The target was the UPF0235 protein CL505_02735 from Actinomycetota: MPPPEPFRFPVRIRPRARSEHVGGTWGPDGVLLAAVQAPAVDGKANKAVLRALATALEISRRNLRIVGGERSRDKLVEVADPPVDMSERLGQLLSI

The starting binder was an antibody Fv: VH: QVQLQQSGPRLVRPSQTLSLTCAISGDSITNDFRIWSWIRQSPSRGLEWLGRTLFIMGWRNDYAVSVKSRITVNPDTSRNQFTLQLNSVTPEDTALYYCARADYINKAFDIWGQGTLVTVSS VL: QSALTQPASVSGSPGQSITISCTGTSSDFRNLENVSWYQQHPDKAPKVLLYEDSRRPSGVSSRFSGSKSGNTASLTISGLQAEDQADYHCSSISKKIGFVFGGGTKLTVL

Modelled complex:
């Protein structure tokens, strides 16, 4: 049996934030906003973003990857084996 | 290798609907790393982004505030193309119309169509 | 007019360096986001020169460089050549007003 199709969504990161926050949107594309305290150096912000997203979406961290924009504030994230309600979870965060 | 080929009428009467088509070759309209936009250019206003569509787990559209009440951008997956529909045109809508692809990550318009000069006149 | 202001024209001689500015004119552009620069020759579609403020696509000469600070972005062209004579456009994105192009700058190479 082939694995389920991965779920991909865009995220805009804000490094060096006062506090960690996942929710709301940025820009004309309506992209999920993720604020992390880690600086944008040596992949630290990327690691923090994946951890914050895993917590907010209630998904195992091992199922999250950055598949585009590793060195950009605009990123594309992939969820392996997404839950059946993946779109609903993301939609709730976008509404914050 | 990627090309955007535009088609549509070059003359539209005031109050009618301007319709243009952008056919995509060498890429897929459902590629989730792509944003498909319409941009126009006139001497008085320069380049003006009008709106876009993209596919990330479903179609997402956004339109410039200046035209939001009159514009629709429609994807067509079966023909691998997208259209611009601008209703209730006036002579101020006379412009050179481009379709363009943006890279989702860097937000840069890296592939442009050839342009279509549309005149709105009686 | 545009929320991004560019000088209408600039000129330079072959071999010189010139800089084209792009300045936000409203509170929505106090800090420019995702600045891109485009070169447009007569009767041609624009071509991207820089994106994400200062990054160059593959195939774009290192003579083109960009910077951004606050509400102002700059395109610098070093070692001017005749082929650089063109119109140049900046663009930026904001949360409130969306995607915007500057008014454009005509570069004349003397």

The site comprised target strand residues Phe7 to Pro10, Arg12, Trp26, Val31, Val67, Gly68 and Asp74 to Leu76, loop residues Gly27 to Asp29, Gly69 and Arg71 to Arg73, and helical Leu90. Numbering is sequential along each chain, and binder residues are marked VH or VL. All structures and effects on binding were computed, not measured. Each round altered the parent sequence, the best design up to that point.

## Round 1: VL Arg55Lys

The first change fell in CDR-L2. The starting design could not be placed reliably on the target, so the arginine's contacts were unknown. On this prediction, VL Arg55Lys would make binding essentially no different. The lysine hydrogen-bonded to the backbone of target Arg71, but was not kept.

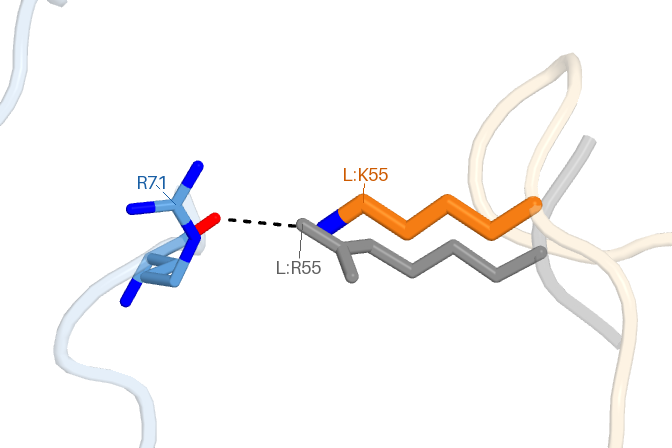
VL Arg55Lys beside target Arg71, with the old side chain gray, the new one orange and the target blue. Throughout, dashed lines are the polar contacts of just the one model drawn; only those that persist from model to model count as bonds in the text.

## Round 2: VH Ile105Lys

Lysine replaced a CDR-H3 isoleucine that likewise had no assignable contacts. The mutation was predicted to compromise affinity and was dropped. The binding mode remained uncertain, so no contact explained the loss.

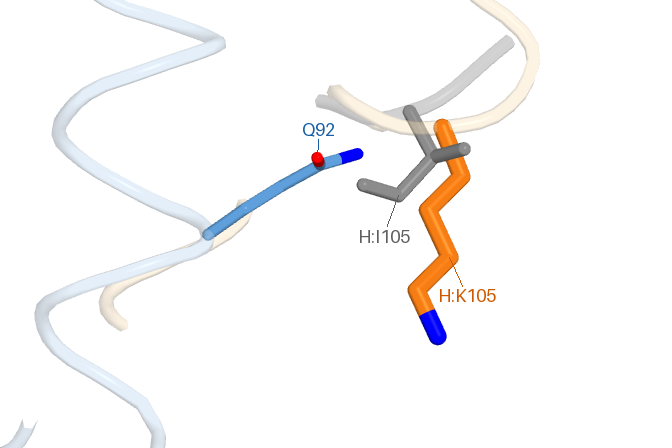
VH Ile105Lys with target Gln92, the old binder laid onto the new pose.

## Round 3: VH Ile105Phe

The same isoleucine next became phenylalanine. The computed verdict was greatly improved binding, and the variant became the parent sequence. In a now well-defined complex, the residue lay against target Gly68, Gly69, Asp74, Lys75 and Leu76, and its backbone hydrogen-bonded to target Ser72. Glycines leave the main chain exposed, which probably offered a flat surface suited to an aromatic ring.

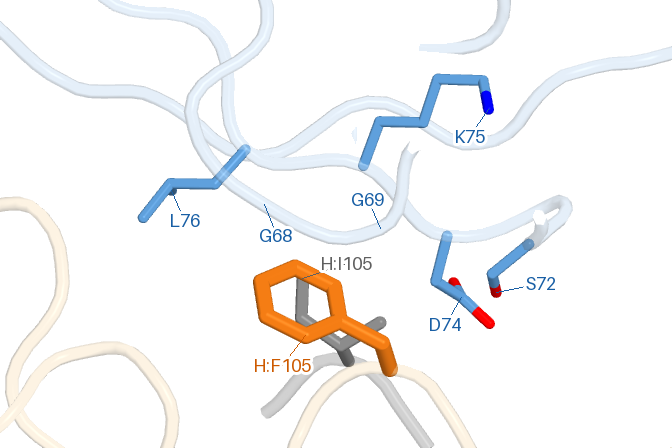
VH Ile105Phe among target Gly68, Gly69, Ser72 and Asp74 to Leu76.

## Round 4: VL Gly98Ala

This CDR-L3 glycine only grazed target Pro28. Alanine was predicted to leave binding about the same and was not adopted. Its contact was equally marginal, and a salt bridge that appeared between VH Lys107 and target Asp74 brought no evident benefit.

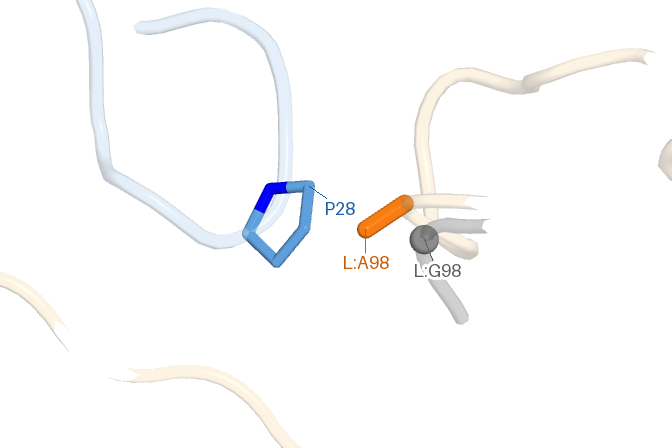
VL Gly98Ala beside target Pro28.

## Round 5: VH Phe33Leu/Phe105Tyr

VH Phe33 in CDR-H1 rested on target Gly68 and Leu76, both also contacted by VH Phe105. The double mutation severely compromised predicted affinity and was discarded. The complex was no longer well defined. Burying a hydroxyl or losing the other ring could have been costly, but the two effects were not separated.

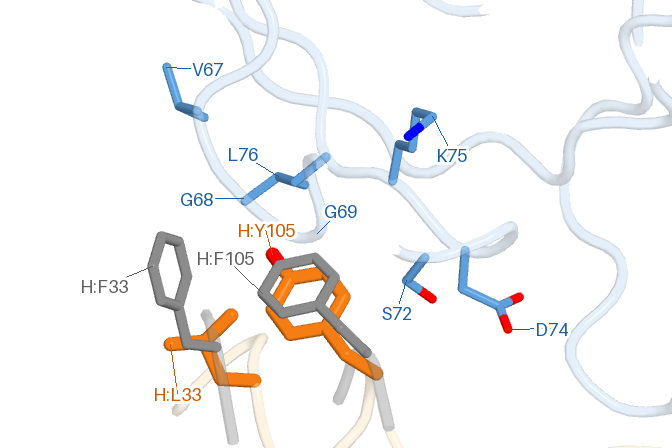
VH Phe33Leu/Phe105Tyr with target Val67 to Gly69, Ser72 and Asp74 to Leu76.

## Round 6: VH Tyr104Val/VL Arg55Trp

VH Tyr104 in CDR-H3 lay against target Pro10, while VL Arg55 sat near the similarly charged target Arg71. The modelled verdict was sharply reduced binding, and the parent sequence stood. The valine merely brushed target Asp74, and the tryptophan found no stable partner. Lost packing may have outweighed any relief of repulsion, although either change could have been responsible.

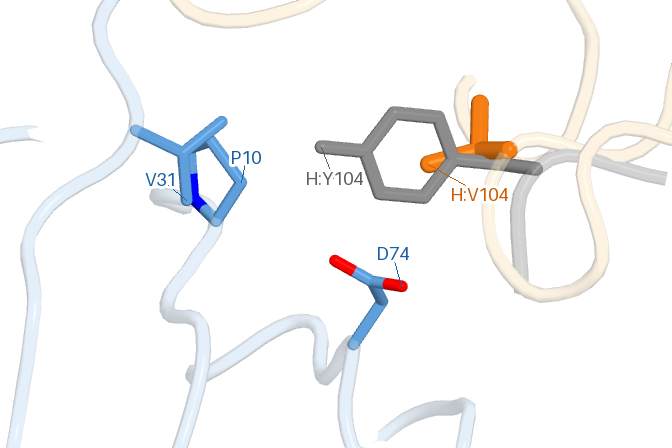
VH Tyr104Val with target Pro10, Val31 and Asp74.

## Round 7: VH Phe33Lys

Lysine replaced the CDR-H1 ring that contacted target Gly68 and Leu76. On this prediction, VH Phe33Lys would make binding stronger, so it was carried forward. The lysine hydrogen-bonded to the backbone of target Val67, and VH Lys107 gained a salt bridge to target Asp74. A long, flexible donor may have suited this strand better than a second ring.

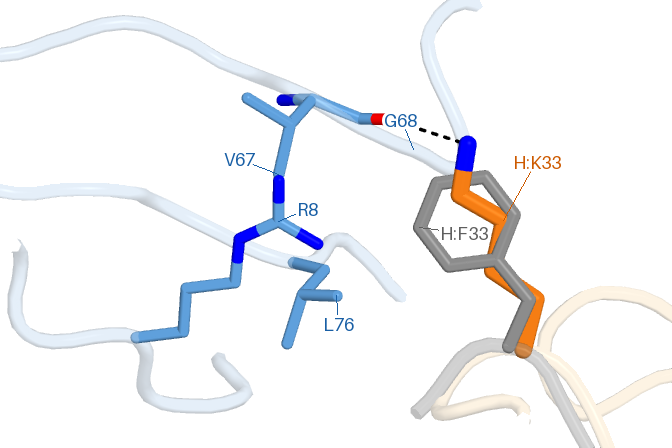
VH Phe33Lys with target Arg8, Val67, Gly68 and Leu76.

## Round 8: VH Arg60Lys/Phe105Gln

VH Arg60 in CDR-H2 hydrogen-bonded to the backbone of target Asp29, and VH Phe105 covered the target's glycine patch. Mutating both cut predicted affinity drastically, and the pair was rejected. No dependable binding mode remained. Exchanging the ring for a polar amide was a plausible cause, though it was not tested alone.

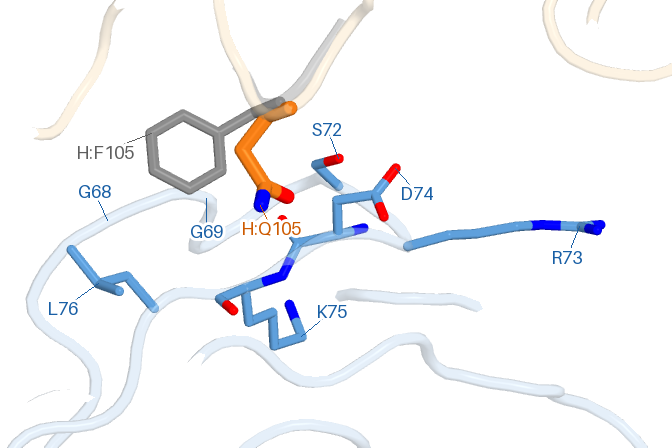
VH Phe105Gln laid onto the earlier design's pose, with target Gly68, Gly69 and Ser72 to Leu76.

## Round 9: VH Arg60Lys/VL Asn34Tyr

The same CDR-H2 change was paired with replacement of VL Asn34, a CDR-L1 residue hydrogen-bonded to target Arg12. The predicted verdict was improved binding, and both changes entered the parent sequence. The lysine packed against target Asp29, and the tyrosine hydrogen-bonded to target Ser72 and Asp74. VH Met57 took over from VH Tyr104 in packing against target Pro10. The gain may have come from this wider adjustment and could not be assigned to either change.

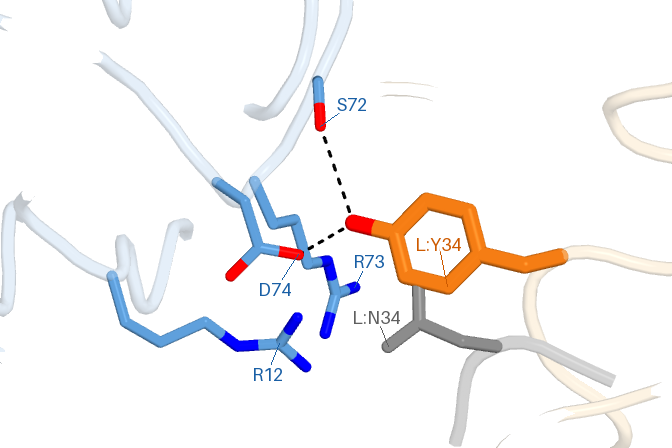
VL Asn34Tyr with target Arg12, Ser72, Arg73 and Asp74.

## Round 10: VH Asp32Pro

This CDR-H1 aspartate formed a salt bridge with target Arg8 and leaned on target Leu76. Proline was expected to make binding weaker and was not retained. It still touched target Leu76, but the salt bridge disappeared, as did the packing of VH Ile56 against that leucine. Both the missing charge and a stiffer backbone may have contributed.

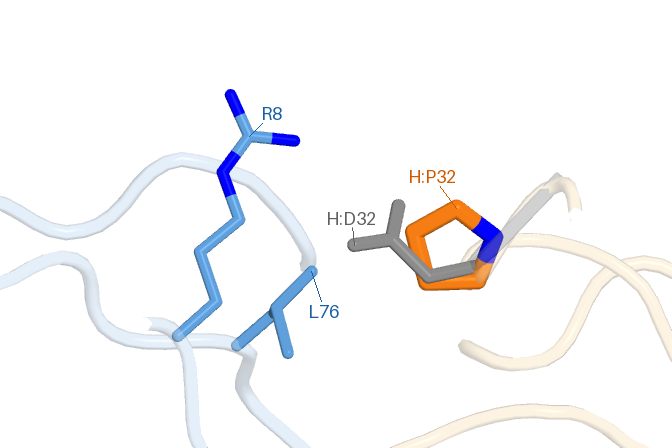
VH Asp32Pro with target Arg8 and Leu76.

## Round 11: VH Leu54His/VL Arg55Gln

VH Leu54 in CDR-H2 made slight contact with target Asp29, and VL Arg55 lay near target Arg71. The double mutation heavily compromised modelled affinity and was set aside. Neither new residue engaged the target steadily, and packing was lost between VH Met57 and target Pro10, and between VH Asp62 and target Pro28. This suggested an indirect disturbance around CDR-H2, without isolating its source.

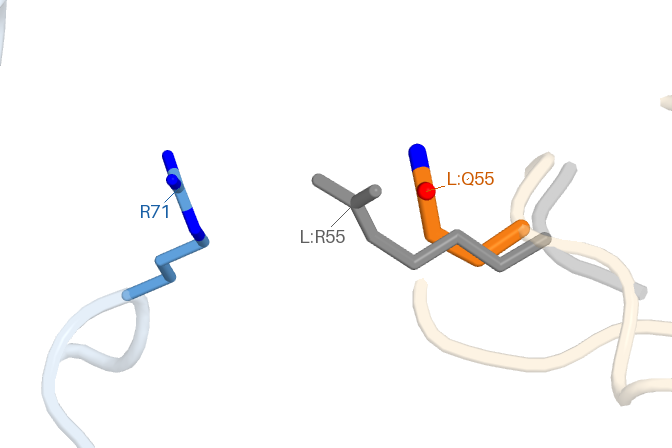
VL Arg55Gln beside target Arg71.

## Round 12: VH Arg52Leu/Phe105Gln

VH Arg52 in CDR-H2 formed a salt bridge with target Asp29, while VH Phe105 occupied the glycine patch. The computed verdict was much reduced binding, and neither change was kept. The Fv could not be placed reliably. Two interactions had been removed together, leaving their individual costs unknown.

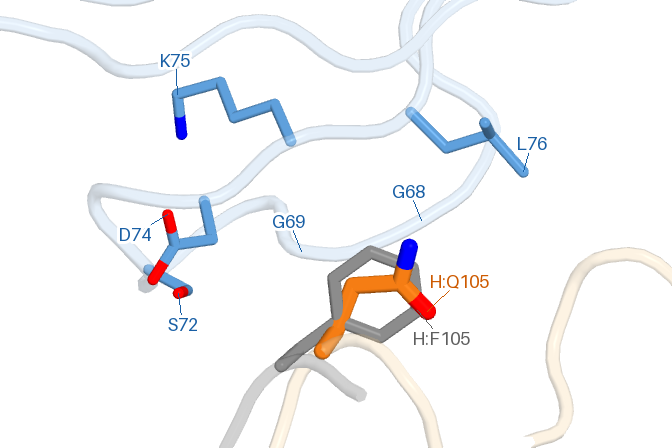
VH Phe105Gln with target Gly68, Gly69, Ser72 and Asp74 to Leu76.

## Round 13: VH Phe105Trp

Tryptophan replaced the ring lying over target Gly68 and Gly69. On this prediction, the change would make binding far weaker, so phenylalanine stayed. No convincing complex emerged. Aromatic character alone was apparently insufficient, perhaps because the indole was too large for the space.

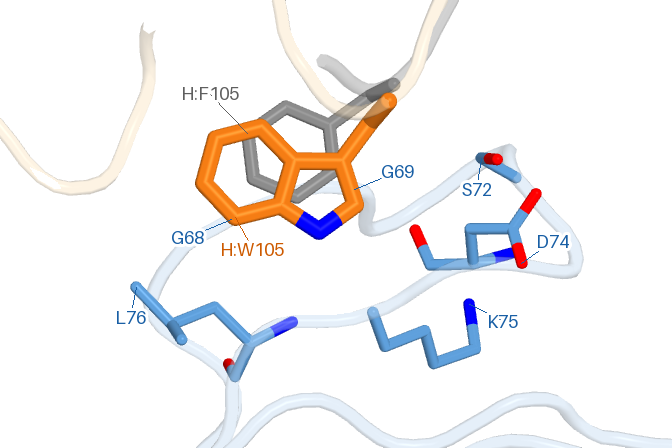
VH Phe105Trp with target Gly68, Gly69, Ser72 and Asp74 to Leu76.

## Round 14: VH Phe105Arg

The same phenylalanine, whose contacts included target Asp74 and Lys75, became arginine. The mutation was predicted to compromise affinity severely and was discarded. The binding mode again became uncertain. Despite the nearby aspartate, a flexible, charged side chain was probably a poor substitute for a compact nonpolar ring.

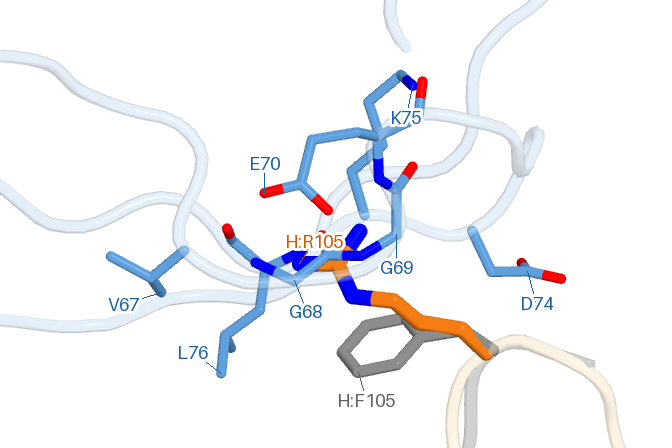
VH Phe105Arg laid onto the earlier design's pose, with target Val67 to Glu70 and Asp74 to Leu76.

## Round 15: VL Arg55Pro

Proline replaced the positive side chain near target Arg71. The modelled verdict was roughly unchanged binding, and the parent sequence stood. The proline had no persistent target contact, and VH Lys107 lost its salt bridge to target Asp74. Either both charge interactions were minor or their removal balanced out.

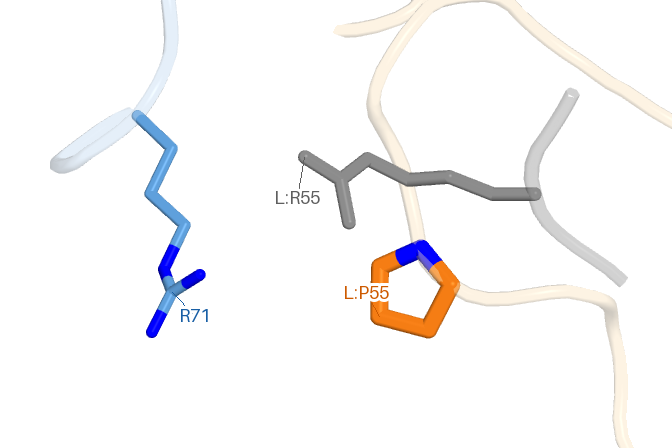
VL Arg55Pro beside target Arg71.

## Round 16: VH Tyr104Leu

By now this tyrosine only skimmed target Pro10, Val31 and Asp74. Leucine was predicted to make binding far weaker and was rejected. It held no steady contact, and VH Asp32, Met57 and Lys60 lost their packing against target Leu76, Pro10 and Asp29, respectively. VH Asp62 approached the like-charged target Asp29, while VL Tyr34 gained packing against target Asp74. VH Tyr104 therefore seemed to support the surrounding interface more than its own contacts implied.

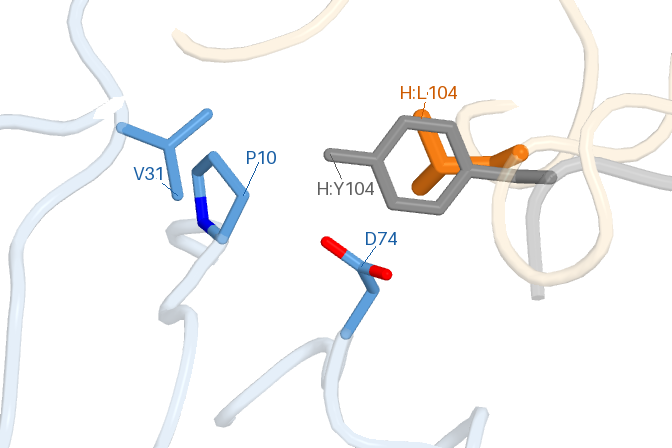
VH Tyr104Leu with target Pro10, Val31 and Asp74.

## Round 17: VL Tyr34Ser/Arg55Lys

VL Tyr34 hydrogen-bonded to target Ser72 and Asp74, and VL Arg55 remained near target Arg71. The double mutation largely spared predicted affinity but was not adopted. Neither new residue kept a stable contact, and VL Glu33 came close to the similarly charged target Asp74. The tyrosine's hydrogen bonds thus appeared dispensable, at least in this pairing.

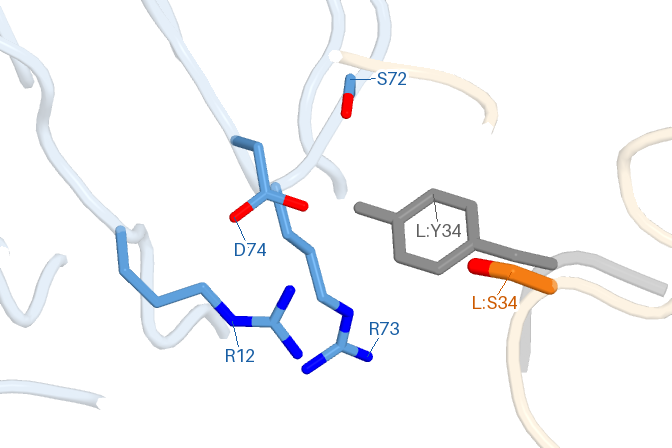
VL Tyr34Ser with target Arg12, Ser72, Arg73 and Asp74.

## The final design and the target's preferences

The best design, from round 9, carried VH Phe33Lys/Arg60Lys/Ile105Phe and VL Asn34Tyr and was predicted to bind far better than the start, through a confidently modelled interface.

Final sequence: VH: QVQLQQSGPRLVRPSQTLSLTCAISGDSITNDKRIWSWIRQSPSRGLEWLGRTLFIMGWKNDYAVSVKSRITVNPDTSRNQFTLQLNSVTPEDTALYYCARADYFNKAFDIWGQGTLVTVSS VL: QSALTQPASVSGSPGQSITISCTGTSSDFRNLEYVSWYQQHPDKAPKVLLYEDSRRPSGVSSRFSGSKSGNTASLTISGLQAEDQADYHCSSISKKIGFVFGGGTKLTVL

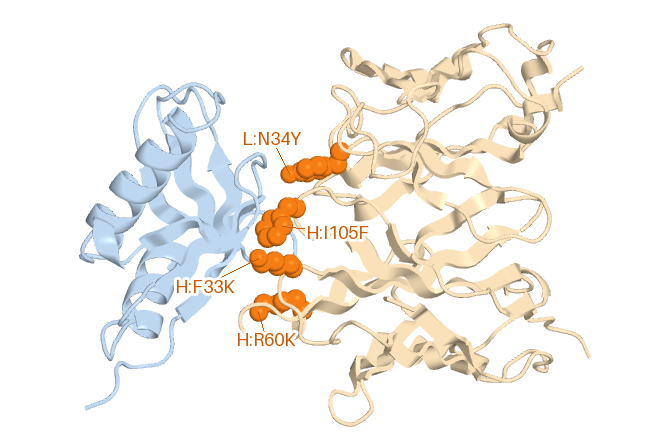
The final complex, with the target pale blue, the binder pale orange and side chains that differ from the start as orange spheres.

Above all, the predictions favored phenylalanine at VH 105, lying across target Gly68, Gly69 and Asp74 to Leu76. Isoleucine, lysine, arginine and tryptophan were all poorer there, and tyrosine and glutamine appeared only in much poorer double variants. Single changes also supported tyrosine over leucine at VH 104, lysine at VH 33 to reach the backbone of target Val67, and aspartate over proline at VH 32, opposite target Arg8.

Other modelled contacts were never tested singly. VH Arg52 and Lys60 placed positive charge by target Asp29, hydrophobic VH Ile56 and Met57 covered target Pro10, VL Glu33 paired with target Arg12, and VL Lys95 lay against target Trp26 and Gly27. VL 34, 55 and 98 tolerated some substitutions, and removing the like charge near target Arg71 gave no predicted gain. The predictions thus favored keeping both CDR-H3 rings within a rim of complementary charges, and avoiding added bulk or charge at VH 105 and aliphatic replacements at VH 104.